# Shaping a minibinder for a universal stress protein

Our target is a universal stress protein from Methanomicrobia.

Target sequence: MTNSKLFEKILIATDGSEKNKSAVEEAVKIARACGSTVYAVYVMDESLMKSAVEVPIAENLYRRIRDEGEEAVNRVKESAQGVNLETFILSGRPARVITEFAEQKAVDLIVVGTQGKSGIERFLLGSVADEVIRNADCPVLAIKSRK

Starting binder: SDEDEEEDEELDEDEDNKLLFFLVFKEEPSEEALEKIRKLFEKVDKIPIVGVALLFILLKEDPEEAYKKAIKKLKKDLKR

Every structure here is predicted, and every outcome is computed at the interface rather than measured.

## The binder's strand and the target's tail

We begin with Lys18→Met, in a binder loop where the lysine only grazes target Lys144 and Arg146. The variant scores above the start and becomes the parent, the design we build on and compare against. Met18 makes a backbone hydrogen bond to target Lys144, and binder Leu19 now rests against target Arg146. Removing a positive charge beside two others probably helps this segment settle.

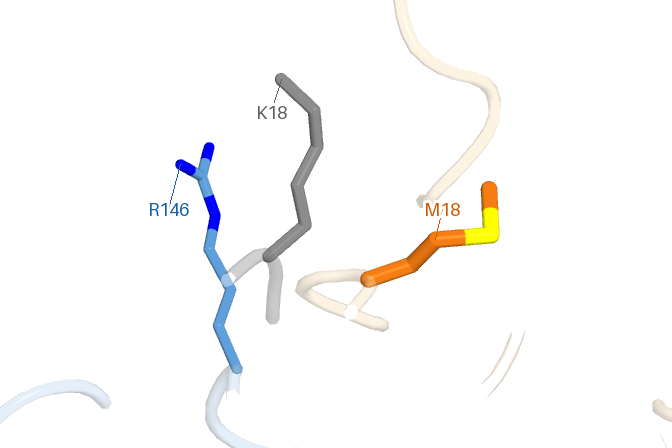
Lys18→Met near target Arg146, with the old side chain in gray, the new one in orange and the target in blue. In every panel, a dashed line is a polar contact in that particular model; the text counts only contacts that most of the models share.

Now take Val24→Ala, on the binder's strand. The valine touches target Ile133 and pairs its backbone with target Val140. The score hardly moves, so we keep the parent. Alanine preserves both interactions, which suggests that valine's extra carbons add little.

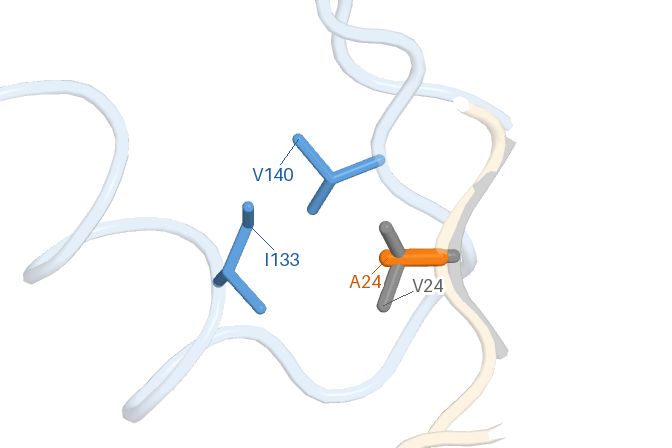
Val24→Ala beside target Ile133 and Val140.

In the binder's first helix, Asn17→Gln lengthens a residue that just brushes target Arg146 and Lys147. The variant ties with the parent in silico, and asparagine stays. Glutamine makes the same faint contacts, as we might expect of a similar amide at the rim.

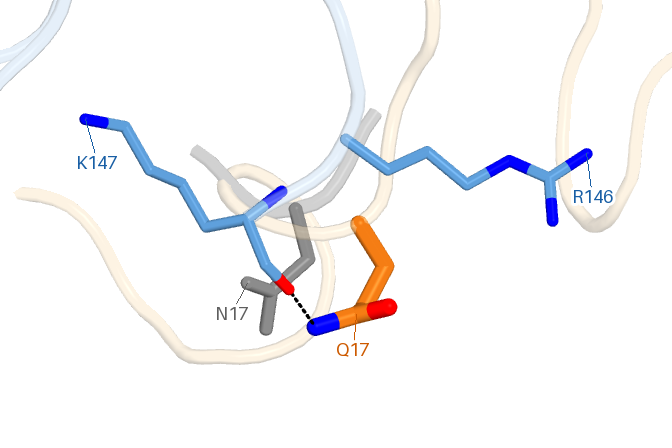
Asn17→Gln near target Arg146 and Lys147.

Back on the strand, Phe22→Tyr adds a hydroxyl to a residue whose backbone pairs with target Ala142. This swap underperforms the parent in silico. The pairing survives, but binder Leu19 leaves target Arg146, and binder Asp62 loses its salt bridge to target Arg134. Perhaps accommodating the polar group nudges the binder, although the local contacts show no cause.

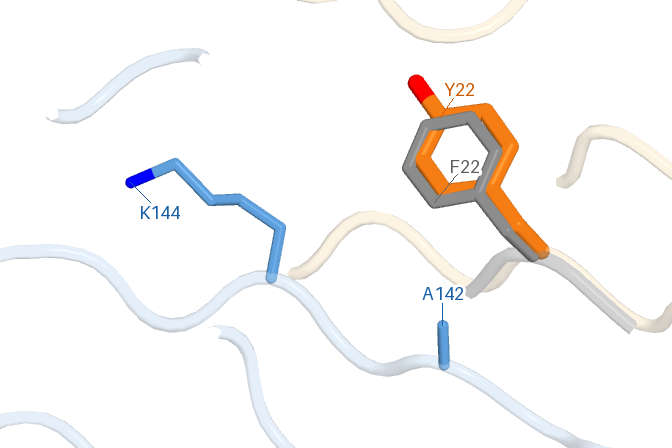
Phe22→Tyr beside target Ala142 and Lys144.

## The loops and helices around the strand

What about Asp62→Val? This binder loop aspartate bridges to target Arg134, while also lying near the like charge of target Asp130. The swap is expected to reduce affinity. The variant cannot be placed reliably, so we can only suppose that the salt bridge, or the loop shape that aspartate allows, outweighs the repulsion.

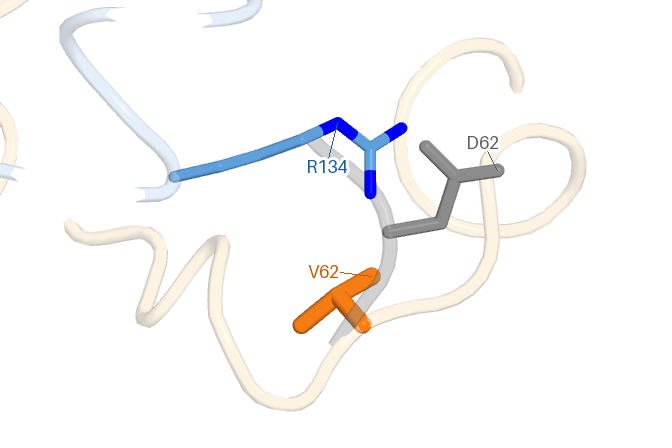
Asp62→Val near target Arg134, overlaid on the parent's pose.

We move to the binder's second helix for Val44→Gln, where valine lies against target Lys29 and Ile30. Glutamine scores below the parent. It only skims those residues and target Ala33, and the salt bridge from binder Asp62 disappears. A compact nonpolar side chain seems to suit this spot better than a flexible amide.

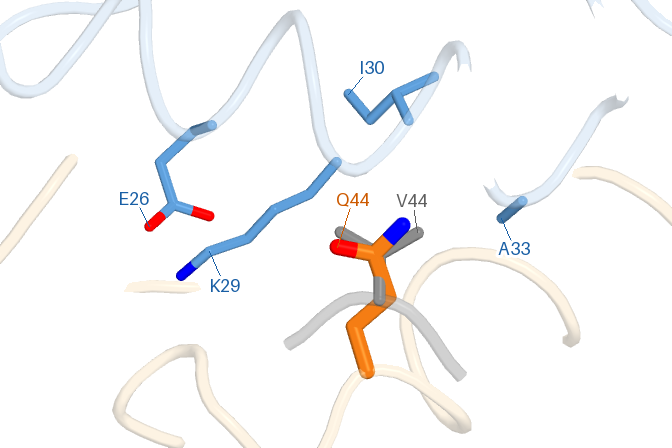
Val44→Gln among target Glu26, Lys29, Ile30 and Ala33.

With Asn17→Tyr we return to the binder residue at the fringe of target Arg146 and Lys147. This round comes out far below the parent by the score, and yields no dependable pose. Since glutamine is tolerated here, the likely difficulty is the large, rigid ring.

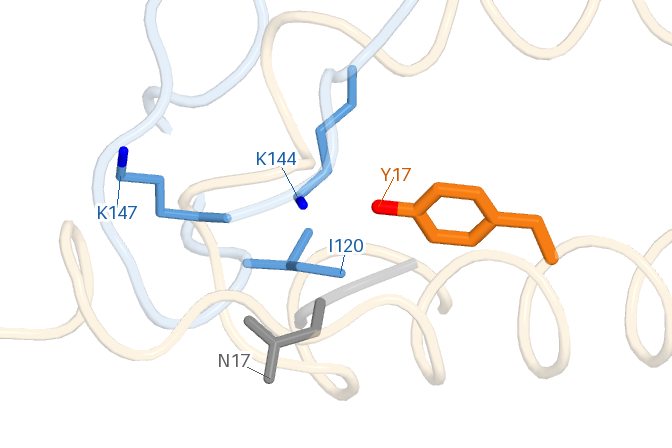
Asn17→Tyr on the parent's pose, with target Ile120, Lys144 and Lys147.

Next is Leu40→Trp in the second helix, where leucine nestles against target Phe7 and Cys34. Tryptophan is inferior by the score. It reaches target Leu6, Phe7, Ile30 and Leu141, but look at its binder neighbors: Ile37, Phe41 and Val44 lose their contacts with target Leu6, Ile30 and Lys29, respectively. The big ring probably gains its own packing at the expense of the helix's fit.

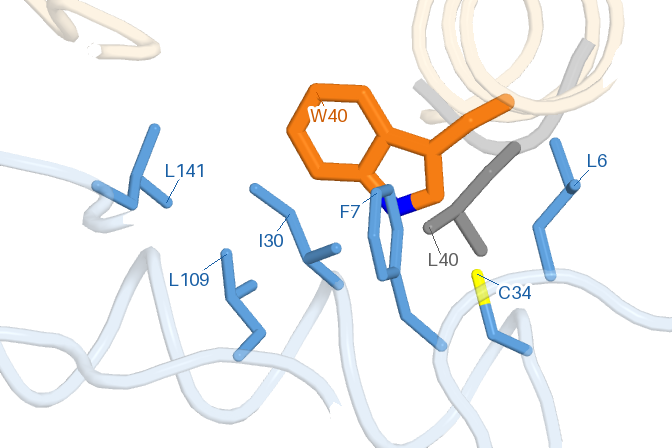
Leu40→Trp among target Leu6, Phe7, Ile30, Cys34 and Leu141, with the parent overlaid on the variant's pose.

Just past the strand, we try Lys26→Ile. This loop lysine hydrogen-bonds to the backbone of target Arg134 and Ala136. Predicted affinity falls sharply, and the binder's placement becomes uncertain. An isoleucine side chain cannot donate hydrogen bonds, so an anchor has probably gone.

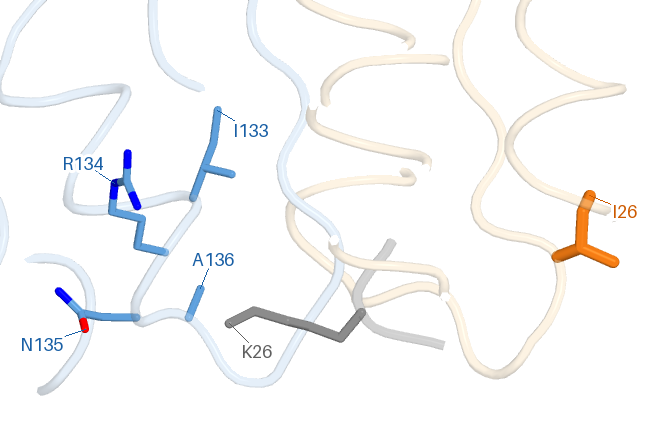
Lys26→Ile on the parent's pose, beside target Ile133 through Ala136.

Lys26→Leu puts a differently branched side chain in place of the same lysine, with its bonds to the target backbone. It too scores far below the parent, again without a trustworthy pose. Two hydrophobic shapes give the same result, which points to the missing amino group as the cause.

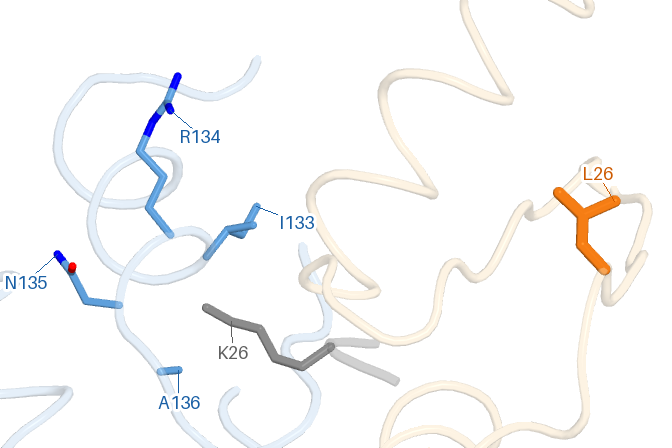
Lys26→Leu on the parent's pose, beside target Ile133 through Ala136.

## The second and third helices, and the strand between them

Consider Asp45→Phe in the binder's second helix, where aspartate sits near another negative charge, target Glu26. The variant outperforms the parent by a wide margin in silico and takes its place. Phe45 lies across target Glu26, Lys29 and Ile30. Binder Ile37 also gains target Phe7, though binder Val44 gives up target Ile30. The swap probably both relieves repulsion and covers nonpolar surface; remember that even glutamate and lysine have carbon stems a ring can lean on.

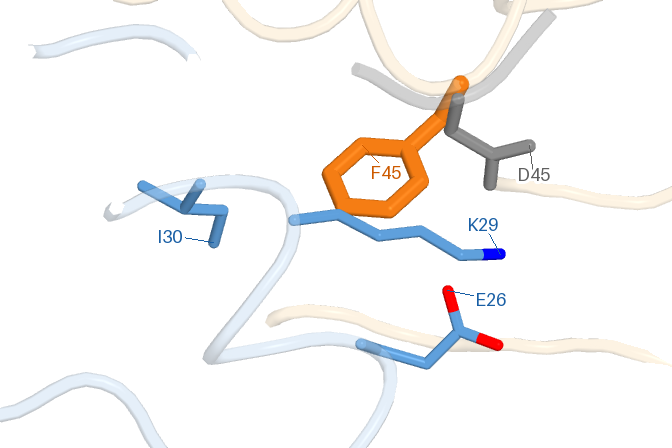
Asp45→Phe beside target Glu26, Lys29 and Ile30.

In the third helix, Tyr67→Glu replaces a ring that sits against target Thr114, Leu124 and Leu125. A large loss of affinity is predicted. Glutamate finds no lasting contact with the target, presumably because a small charged group is a poor cover for this mostly hydrophobic patch.

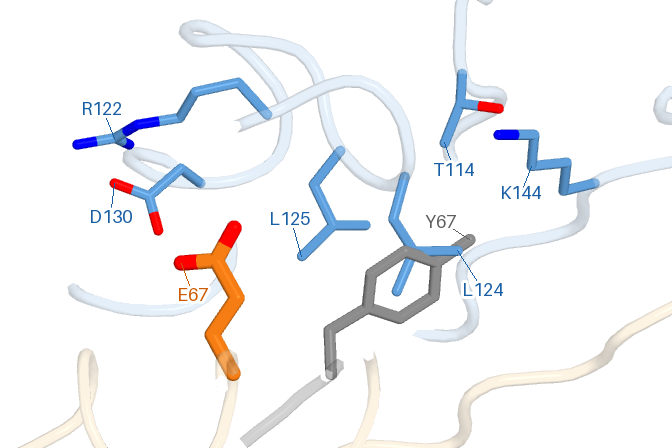
Tyr67→Glu with target Thr114, Arg122, Leu124, Leu125, Asp130 and Lys144.

Phe45→Asn exchanges the ring on target Glu26, Lys29 and Ile30 for a neutral amide. The result is inferior by the score, so phenylalanine stays. Asparagine keeps only a glancing contact with target Glu26. Since it carries no charge, we can infer that the ring's packing matters beyond the relief of repulsion.

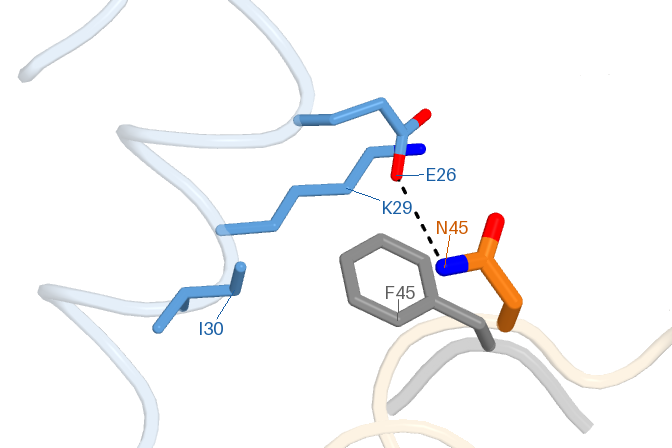
Phe45→Asn beside target Glu26, Lys29 and Ile30.

On the strand again, we have Phe22→Asp. In this parent, the phenylalanine both touches target Ala142 and pairs with its backbone. The variant underperforms heavily in silico. Aspartate keeps the pairing and even forms a salt bridge with target Arg122, but the binder shifts, and its Glu15 and Asp16 lose backbone bonds to target Lys144 and Lys147. Taken with tyrosine, this suggests that the position prefers a wholly nonpolar side chain.

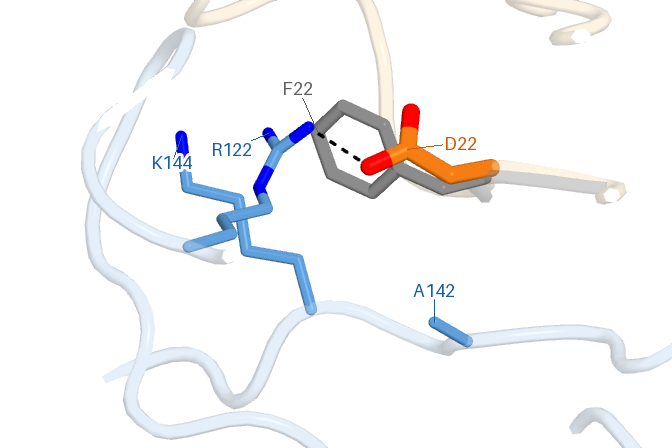
Phe22→Asp with target Arg122, Ala142 and Lys144.

Pro63→Lys changes the start of the third helix, where proline fits against target Asp130, Ile133 and Arg134. It scores far below the parent. Lysine only grazes target Ile133, while binder Asp62 loses its salt bridge to target Arg134. Proline's compact, rigid ring probably supplies a close fit and positions that neighbor.

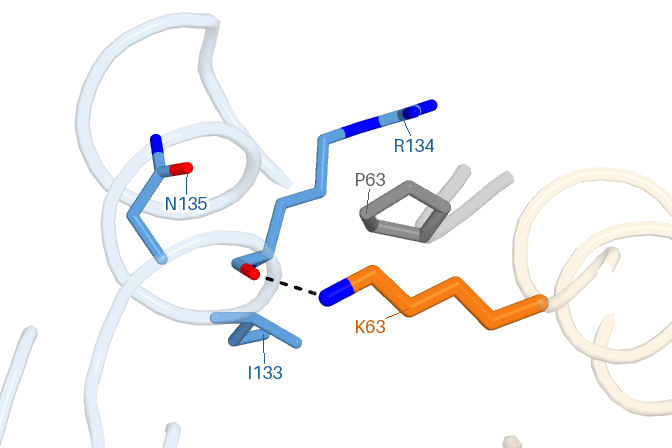
Pro63→Lys near target Ile133, Arg134 and Asn135, with the parent overlaid on the variant's pose.

## The first helix and its adjoining loop

Asp16→Lys reverses the charge of a first-helix residue whose backbone bonds to that of target Lys147. The swap is expected to reduce affinity greatly. Lysine merely brushes target Lys144, and the backbone bonds from binder positions 15 and 16 both vanish. The target's tail is rich in lysine and arginine, so repulsion is the likely reason.

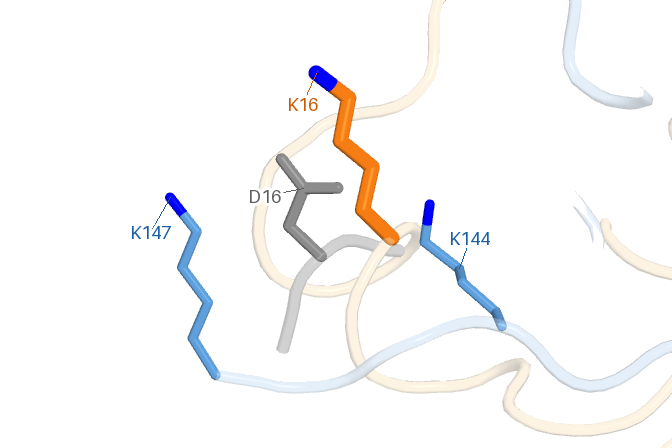
Asp16→Lys near target Lys144 and Lys147.

In the loop, Met18→Arg replaces a methionine that, in this parent, lightly touches target Lys144, Ser145 and Arg146. By the score, arginine is far inferior. Its own contacts remain faint, and binder Glu15 and Asp16 lose their backbone bonds to the tail. Both lysine and arginine trail methionine here, consistent with a penalty for positive charge.

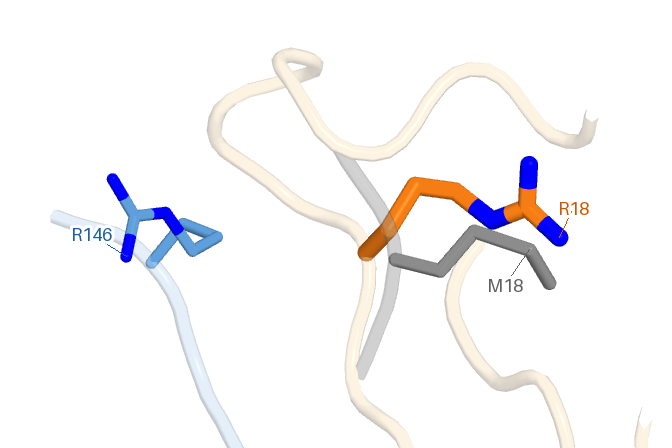
Met18→Arg near target Arg146.

Now Glu15→Leu, in the first helix, where glutamate makes a backbone hydrogen bond to target Lys144. This swap is expected to enhance affinity substantially, and we carry it forward. Leucine keeps the bond and settles against target Phe123. Binder Asp12 also reaches that ring and forms a salt bridge with target Arg122. The hydrophobic contact probably helps seat the helix along this target loop.

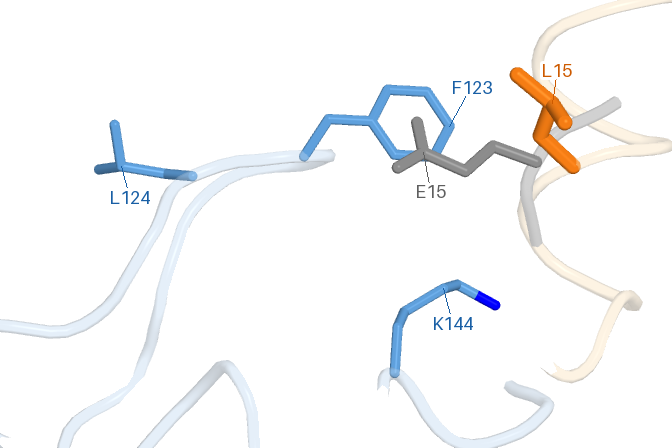
Glu15→Leu with target Phe123, Leu124 and Lys144.

## The interface as a whole

The best design of the series combines Glu15→Leu, Lys18→Met and Asp45→Phe. It scores far above the start, and its interface is predicted with confidence.

Final binder: SDEDEEEDEELDEDLDNMLLFFLVFKEEPSEEALEKIRKLFEKVFKIPIVGVALLFILLKEDPEEAYKKAIKKLKKDLKR

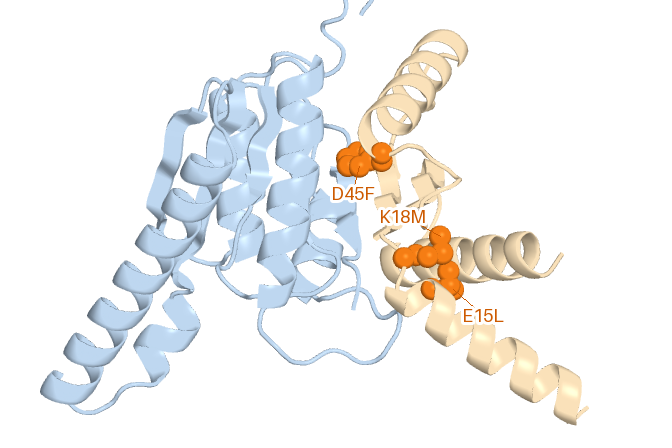
The final complex, with the target in pale blue, the binder in pale orange and the side chains that differ from the start as orange spheres.

So what does this target want? The predictions favor a binder strand whose residues 20, 22 and 24 pair with the backbone of target Lys144, Ala142 and Val140. Binder position 22 does best with phenylalanine, while 24 accepts valine or alanine. Just beyond them, binder Lys26 supplies hydrogen bonds to the target backbone that aliphatic side chains cannot.

On either side, the predictions favor nonpolar packing of the proper size. Binder Leu40, Val44 and Phe45 cover the region around target Leu6 and Ile30. Binder Pro63 meets target Ile133, with binder Asp62 bridging to target Arg134. Binder Tyr67 and Leu15 engage the hydrophobic target loop around Phe123. Facing the target's positive tail, the preferred binder residues are an acidic Asp16, a modest amide at 17 and a neutral Met18.

The same predictions argue against positive charge at binder positions 16 and 18, polar replacements at 22, 44, 45, 63 and 67, aliphatic ones at 26 and 62, and bulky rings at 17 and 40. They favor a new contact when the rest of the interface can stay largely in place around it.